The target is a Thermococcus protein containing the ligand-binding domain of an AsnC/Lrp transcription regulator, and its sequence, possibly just one domain, is: MKAFILLVTKGDNSEIMKSLNSFPCVLEAHRLYGDYDIIVKVKVQDIHELSKLKNKLLNESPALYAEVLIIEEG

The starting binder is an antibody Fv with these heavy-chain and light-chain sequences: VH: EVQLLESGGGLEQPGGSLRLSCVVSGFTIRKYKMNWVRQAPGKGLEWVAIIQKDTDETYHADSVKGRFTISRDDSKNTLFLQMNNLRAEDTAVYYCTTRRWDSDGSAYDFWGQGTLVTVSS VL: DIVMTQSPLSLPVSPGEPASISCRSTQSLLLEDLGDLDWYLQKPGQSPQLLIYLISDRASGVPDRFSGSGSGTYFTLKISRVEAEDFGVYYCVQHGQYSLTFGQGTKLEIK

Co-folded model of the target and the binder:
């Protein structure tokens, strides 16, 4: 399954950006302007693995909040 | 060697104030979300407040909003709950608690032993 | 606001029997916290302890007789064979990014 994860961060996010680009499940990662600071497109096996990834990202500085948008397969 | 130790509970009159403390050892509290949760005698668990990691951002349950304030002192690695305008329904054991995640995605919860607050006339 | 409702509130069982506890949320957890539904046990005189996180993952040291399942708005904790140390009060918990929401509790007690 594919999803977007939107992150709100505090402070420098250059290390989390490098880390995200090295994850096999990450298809894309981009910095943003606006209410969110980073968008990540991921491919994972199921919703359980998606939740684990979200919680792993939130446990790491600088991420404070995550919103997950599951991509509907057509 | 993680330890969370609550203190500051006691007997108070309605309208009074108390400040609870939770002294933490084994990790830096600024790096984790910290919660207060309470349990009235013979009743269930009720969330009270949370303070965000790395910020001063806080959230409180509606039942305590405007009366209770969560805070922390990073230099003392201590979490606080300032409780003002106490009511009889605030009578409870108050716990501090946090969740940590390890590198393989496993969750670990840490709870203190609790401190009793009794509000009665 | 999410409300978590447990059933039953009291569950008498004999040791060796199975037990099943349900939890229902007023909103789908998929939309807010993506299945961050936990189960806690509070034994008499103790602080709560984590049993299950993310609906179905057992916390460290939790025996495999405990299993969690569910999705959306309906969740179940099962104990395949109740043992003496399993008696106490069980809570389902929505573990949010900004708050925790507890069910009312289910007292598992000796029949």
């Amino acid at each position: 399954m594919k999803a977007f994860i939107l992150l709100v961060t505090k402070g420098d996010n250059s290390e989390i950006m490098k880390s995200l680009n090295s994850f096999p499940c990450v298809l894309e990662a981009h910095r943003l302007y606006g209410d969110y600071d980073i968008i990540v497109k991921v491919k994972v096996q199921d919703i359980h693995e998606l939740s684990k990834l979200k919680n792993k990202l939130l446990n790491e500085s600088p991420a404070l909040y995550a919103e997950v948008l599951i991509i509907e397969e057509g | 060697e993680v330890q969370l130790l609550e203190s500051g509970g006691g007997l108070e009159q309605p309208g009074g104030s108390l400040r609870l403390s939770c002294v933490v050892s084994g990790f830096t509290i600024r790096k984790y979300k910290m919660n207060w949760v309470r349990q009235a005698p013979g009743k269930g668990l009720e969330w009270v407040a949370i303070i965000q990691k790395d910020t001063d951002e806080t959230y409180h349950a509606d039942s305590v909003k405007g009366r209770f304030t969560i805070s922390r002192d990073d230099s003392k690695n201590t979490l606080f709950l300032q409780m003002n305008n106490l009511r009889a329904e605030d009578t409870a054991v108050y716990y501090c608690t946090t969740r940590r995640w390890d590198s393989d995605g496993s969750a670990y919860d840490f709870w203190g032993q609790g401190t009793l607050v009794t509000v009665s006339s | 606001d999410i409300v978590m409702t447990q059933s039953p509130l009291s569950l008498p069982v004999s040791p060796g029997e199975p037990a099943s506890i349900s939890c229902r949320s007023t909103q789908s957890l998929l939309l807010e916290d993506l299945g961050d539904l936990d189960w806690y046990l509070q034994k008499p005189g103790q602080s709560p302890q984590l049993l299950i996180y993310l609906i179905s993952d057992r916390a460290s040291g939790v025996p495999d007789r405990f299993s969690g399942s569910g999705s959306g708005t309906y969740f179940t904790l099962k104990i395949s064979r109740v043992e003496a140390e399993d008696f106490g009060v069980y809570y389902c918990v929505q573990h949010g990014q900004y708050s925790l929401t507890f069910g009312q509790g289910t007292k598992l007690e000796i029949k």

The site on the target combines a helical stretch from Ile47 to Asn59, a loop from Glu60 to Ala63, strand residues from Leu64 to Ile70, and Lys10 on another loop. Residues are numbered sequentially along each chain, without an antibody numbering scheme. All structures and effects here come from computation, not experiment. Each round is compared with the reference, the best design up to that point.

Hypothetically, would tyrosine in place of heavy-chain Gln52, with serine in place of light-chain Asp57, make the binder worse or better? Far worse, by prediction. In the starting design, Gln52 lies against the target's Leu64 and hydrogen-bonds to its backbone, while Asp57 makes a hydrogen bond to the target's His48 and a salt bridge to its Lys52. The variant has no reliable modelled position on the target. Tyrosine may be too bulky and serine lacks the charge, but the blame cannot be divided. The starting design remains the reference.

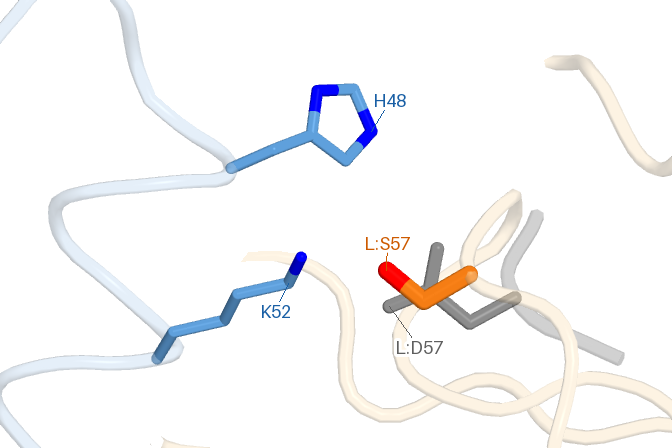
Serine (orange, new) in place of light-chain Asp57 (gray, old), with the target's His48 and Lys52 in blue. Here and below, any dashes link polar atoms that lie close in one sampled model; the text counts only contacts that most of the models share.

Does arginine in place of heavy-chain Lys33 strengthen, weaken or preserve binding? It strengthens it, by this estimate. The lysine in CDR-H1 only grazes the target's Leu64, whereas arginine hydrogen-bonds to that residue's backbone. Both are positive, so the gain probably comes from arginine's longer reach and its several hydrogen-bond donors. This variant becomes the reference.

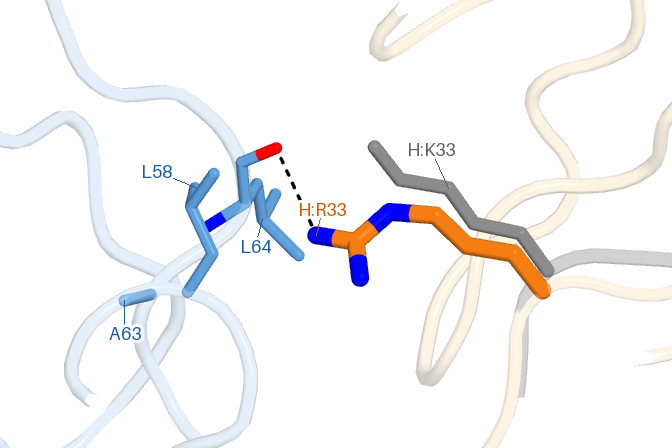
Arginine in place of heavy-chain Lys33, with the target's Leu58, Ala63 and Leu64.

Is binding impaired by glutamate in place of light-chain Asp33 and phenylalanine in place of light-chain Tyr98? No, it is predicted to be preserved. Neither acid at position 33 holds a steady contact, and phenylalanine rests on the target's Tyr65 as tyrosine does, which suggests the hydroxyl is dispensable. Light-chain Asp57 also settles against the target's His48, without evident benefit. Neither substitution is kept.

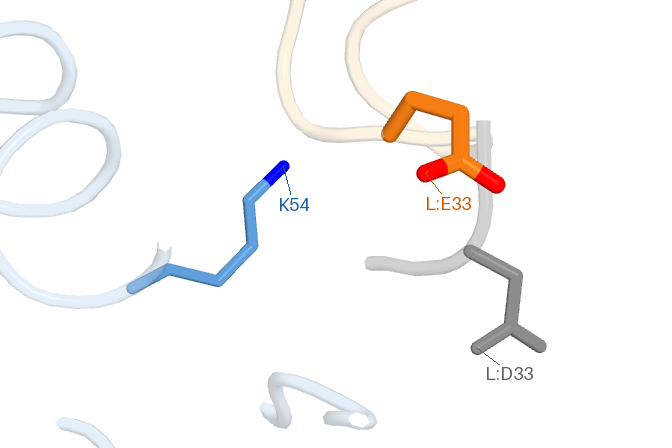
Glutamate in place of light-chain Asp33, with the target's Lys54 and the old binder laid onto the new pose.

Does a variant with methionine in place of light-chain Glu32 and leucine in place of light-chain Asp36 gain or lose affinity? It loses a great deal of predicted affinity, and no dependable pose emerges. Glu32 has no lasting contact to give up, but Asp36 forms a salt bridge with the target's Lys54 and a hydrogen bond with its Asn55. Leucine can do neither, making it the likelier cause, though it is not tested alone. The reference stands.

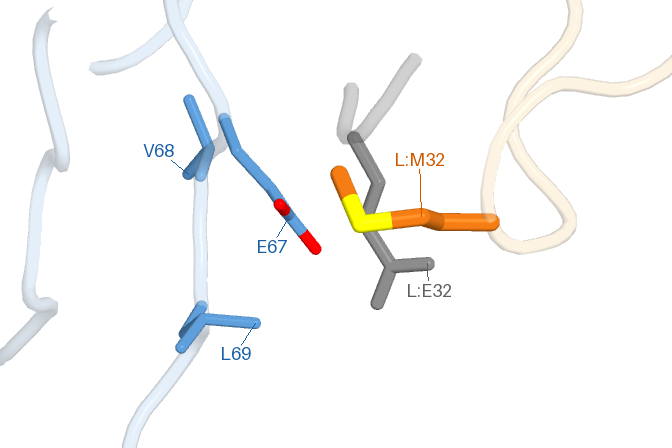
Methionine in place of light-chain Glu32, laid onto the earlier design's pose, with the target's Glu67, Val68 and Leu69.

Would lysine in place of heavy-chain Arg33, with glutamate in place of light-chain Asp33, make binding worse or better? Worse, as modelled. Lysine gives up the hydrogen bond to the backbone of the target's Leu64 and again only brushes it. Light-chain position 33 gains a bond from its own backbone to the target's Lys54, which does not compensate. This mirrors the second round, so losing arginine is the probable cause, and the reference is retained.

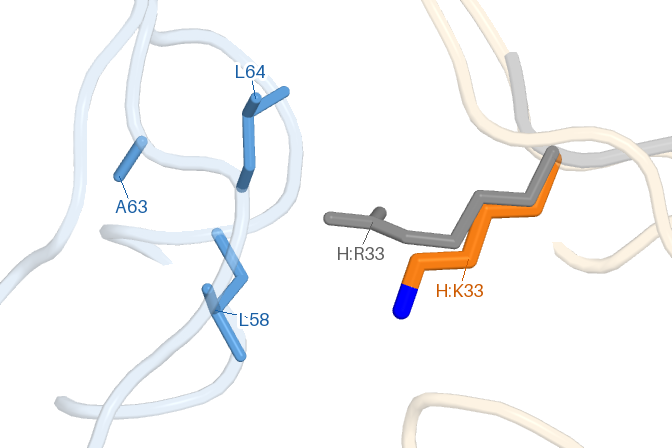
Lysine in place of heavy-chain Arg33, with the target's Leu58, Ala63 and Leu64.

What is the best estimate for glutamate in place of light-chain Asp33 on its own: stronger, weaker or preserved binding? Preserved, by this estimate. The aspartate has no steady partner, and the glutamate bonds to the target's Lys54 through its backbone, so the longer side chain seems to add little. This supports attributing the previous loss to the heavy-chain lysine. The glutamate is not adopted.

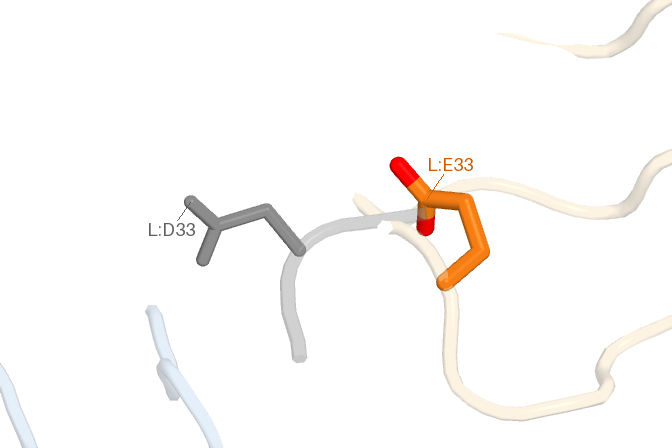
Glutamate in place of light-chain Asp33, with the old binder laid onto the new pose and no target residue near enough to draw.

Do valine in place of light-chain Leu31 and glutamine in place of light-chain Glu32 impair binding? No, computed binding stays about the same. Leu31 only just reaches the target's Val68, and the shorter valine loses that touch. Position 32 makes no regular contact, whether charged or neutral. Both appear peripheral, and the reference is unchanged.

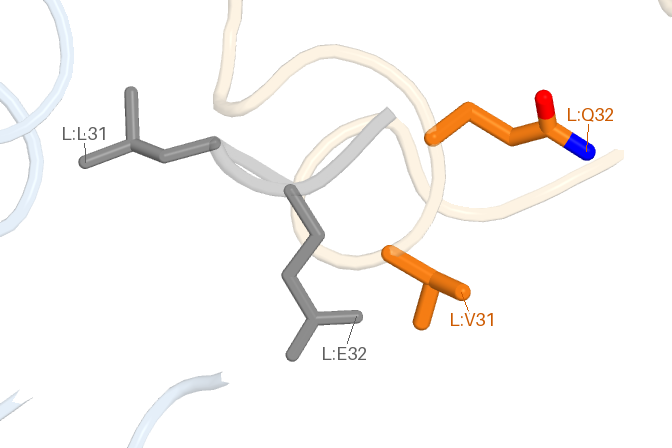
Valine and glutamine in place of light-chain Leu31 and Glu32, with the old binder laid onto the new pose and no target residue near enough to draw.

Is affinity gained or lost with tyrosine in place of light-chain Asp57? It is predicted to be lost. The bonds to the target's His48 and Lys52 disappear, and the binder takes a different pose, with tyrosine against the target's Lys43 and hydrogen-bonded to the backbone of its Met1. A small acid apparently helps hold CDR-L2 on the helix, an interpretation that also fits the serine variant of the first round. Aspartate stays.

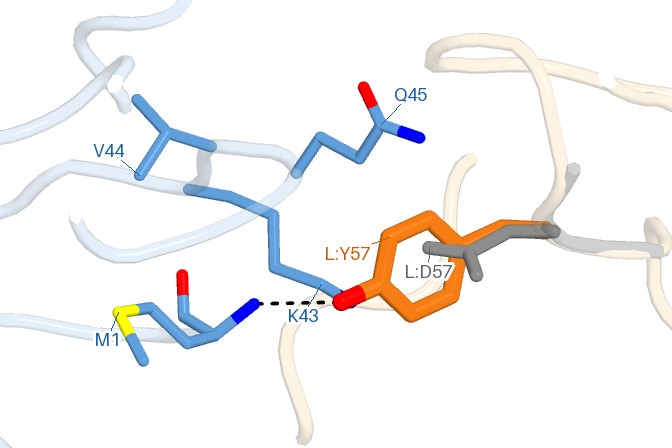
Tyrosine in place of light-chain Asp57, with the old binder laid onto the new pose and the target's Met1, Lys43, Val44 and Gln45.

Would the binder be worse or better with aspartate in place of light-chain Leu31 and isoleucine in place of light-chain Asp33? Worse, the model predicts. Position 31 loses its faint contact with the target's Val68, while isoleucine gains packing against the target's Glu67 and Val68. These contacts do not explain the decline, especially as the valine variant loses the same faint contact harmlessly. Either substitution could be responsible, and both are dropped.

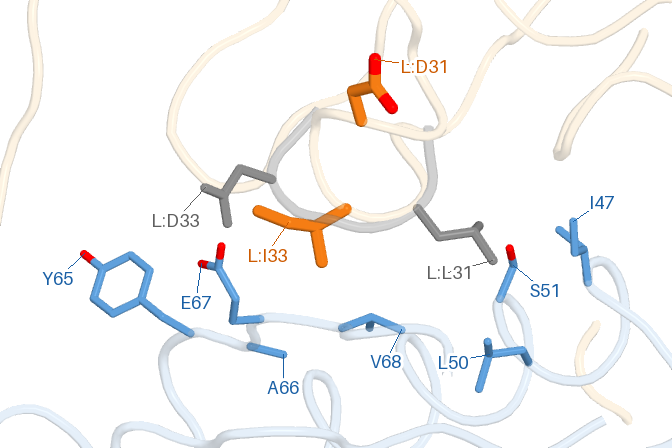
Aspartate and isoleucine in place of light-chain Leu31 and Asp33, with target residues including Ile47, Leu50, Glu67 and Val68.

Do asparagine in place of light-chain Asp33 and phenylalanine in place of light-chain Tyr98 strengthen, weaken or preserve binding? They strengthen it, by this estimate. Where aspartate has no stable contact, asparagine lies against the target's Glu67 and hydrogen-bonds to the backbone of its Val68. Phenylalanine keeps the contact with the target's Tyr65, and light-chain Asp57 again nestles against the target's His48.

The third round has the same phenylalanine and shows no gain, which points to asparagine as the difference. Its amide can donate hydrogen bonds to a strand backbone, as the side chains of aspartate, glutamate and isoleucine cannot, and it brings no negative charge near Glu67. Both substitutions enter the reference.

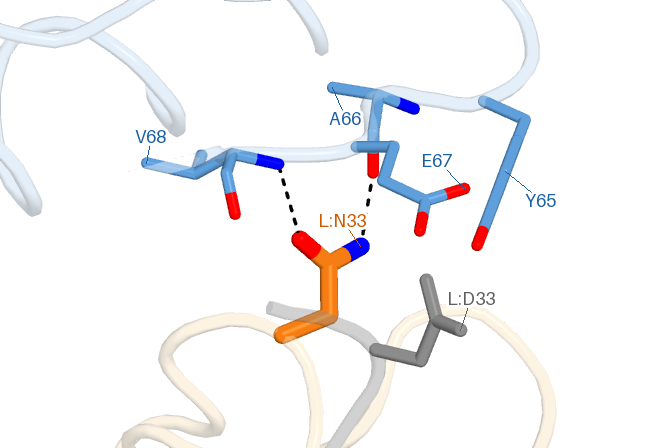
Asparagine in place of light-chain Asp33, with the target's Tyr65, Ala66, Glu67 and Val68.

Is binding impaired by isoleucine in place of heavy-chain Glu57 and arginine in place of light-chain Phe98? No, it is expected to hold. Neither residue at heavy-chain position 57 engages the target consistently. Arginine lies on the target's Tyr65 as phenylalanine does, plausibly because its flat, charged tip can also sit against an aromatic ring. Neither change is carried forward.

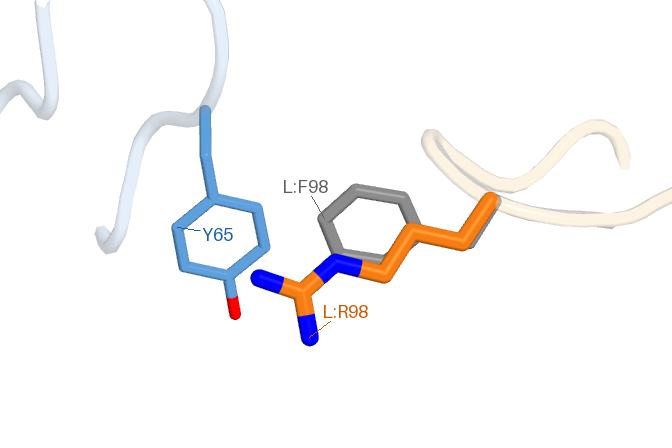
Arginine in place of light-chain Phe98, with the target's Tyr65.

Does the variant with asparagine in place of heavy-chain Tyr32 and lysine in place of light-chain Gly35 gain or lose affinity? It gains predicted affinity. Heavy-chain position 32 has no steady contact before or after, and the new lysine merely skims the target's Lys54, which the glycine does not engage. Nearby, light-chain Asn33 acquires a hydrogen bond to the target's Tyr65. An indirect adjustment of the loops is possible, but neither substitution can be credited separately. Both join the reference.

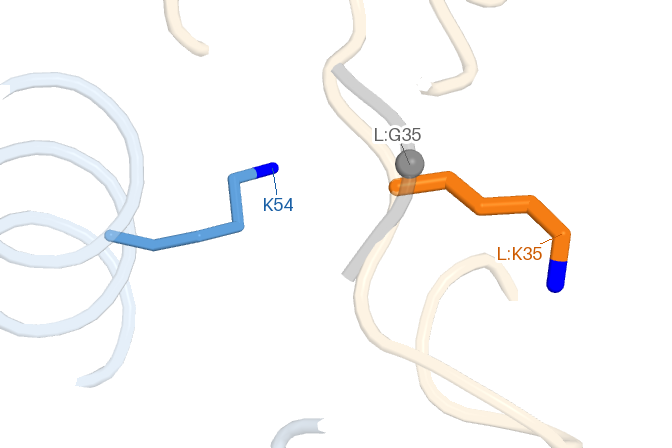
Lysine in place of light-chain Gly35, with the target's Lys54.

Would tryptophan in place of light-chain Leu30 make the binder worse or better? Neither, according to the prediction. Both side chains rest on the target's Ile47, and the larger ring finds no additional partner. Modest hydrophobic cover seems sufficient here, so leucine stays.

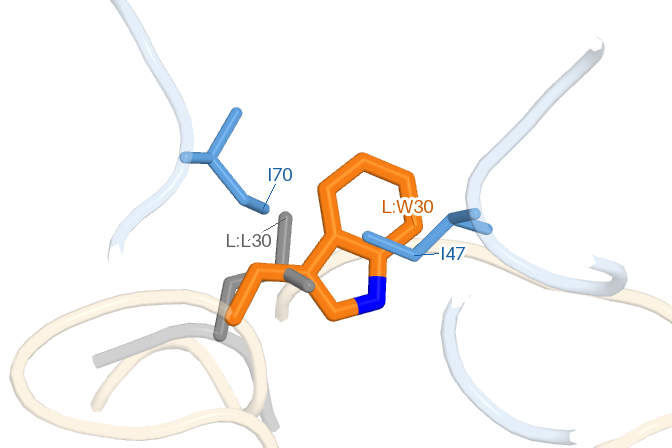
Tryptophan in place of light-chain Leu30, with the target's Ile47 and Ile70.

Is binding strengthened, weakened or preserved by proline in place of heavy-chain Arg33? Greatly weakened, by this estimate. In the current reference, arginine hydrogen-bonds to the backbones of the target's Leu58, Ala63 and Leu64. Proline keeps no steady contact, and heavy-chain Gln52 also loses its packing against Leu64. Proline has no hydrogen-bond donor and may distort CDR-H1 as well. Arginine is retained.

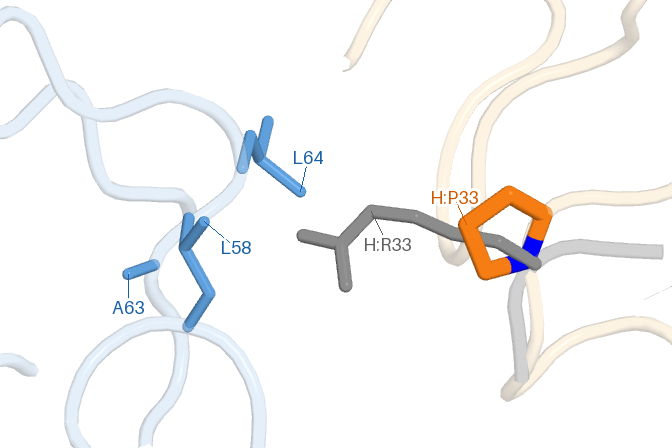
Proline in place of heavy-chain Arg33, with the target's Leu58, Ala63 and Leu64.

Does serine in place of heavy-chain Trp101 impair binding? Yes, predicted binding is severely impaired. The tryptophan in CDR-H3 lies across the target's Asn55 and Asn59, whereas serine only glances off its Leu27 in a shifted pose. Heavy-chain Arg33 and Lys53 lose their bonds to the backbones of the target's Ala63 and Glu60, respectively. The broad ring probably seats the heavy chain so that those bonds can form, and it stays.

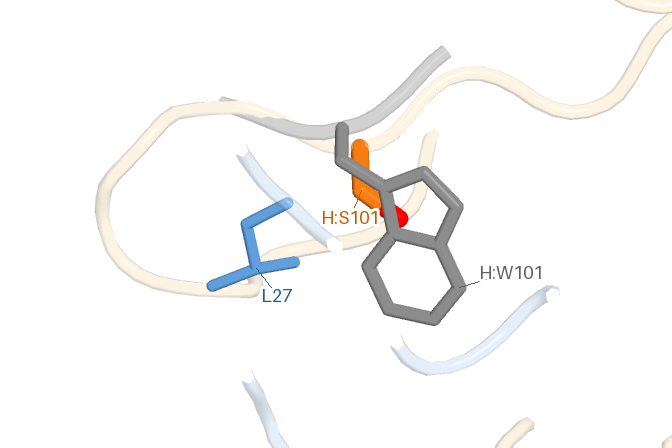
Serine in place of heavy-chain Trp101, with the old binder laid onto the new pose and the target's Leu27.

The best design overall is the reference from the twelfth round, with heavy-chain Asn32 and Arg33 and light-chain Asn33, Lys35 and Phe98. It is predicted to bind far better than the starting design, with a confidently modelled interface. Its sequences are: VH: EVQLLESGGGLEQPGGSLRLSCVVSGFTIRKNRMNWVRQAPGKGLEWVAIIQKDTDETYHADSVKGRFTISRDDSKNTLFLQMNNLRAEDTAVYYCTTRRWDSDGSAYDFWGQGTLVTVSS VL: DIVMTQSPLSLPVSPGEPASISCRSTQSLLLENLKDLDWYLQKPGQSPQLLIYLISDRASGVPDRFSGSGSGTYFTLKISRVEAEDFGVYYCVQHGQFSLTFGQGTKLEIK

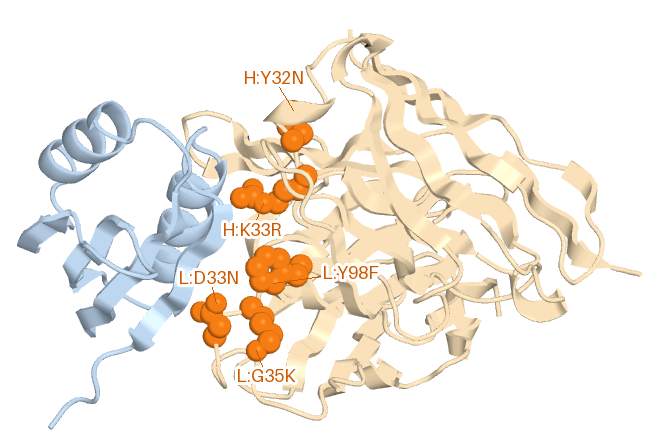
The whole final complex, with the target in pale blue, the binder in pale orange and side chains that differ from the start as orange spheres.

For this target, the predictions favor hydrogen-bond donors that reach its exposed backbone. Heavy-chain Arg33 serves Leu58, Ala63 and Leu64, alongside heavy-chain Gln52 and Lys53, while light-chain Asn33 and Gln97 meet the strand around Ala66. On the target's helix, they favor a broad ring, heavy-chain Trp101, over Asn55 and Asn59, and small acids facing the lysines: light-chain Asp57 at Lys52 and, less certainly, light-chain Asp36 at Lys54.

Light-chain Leu30 and Leu34 cover the target's hydrophobic Ile47, Leu50 and Val68, with no predicted reward for extra bulk at position 30. Light-chain position 98 accepts tyrosine, phenylalanine or arginine against the target's Tyr65. The predictions argue against shrinking the heavy-chain tryptophan, exchanging heavy-chain Arg33 for lysine or proline, or removing the charge from either of those light-chain aspartates.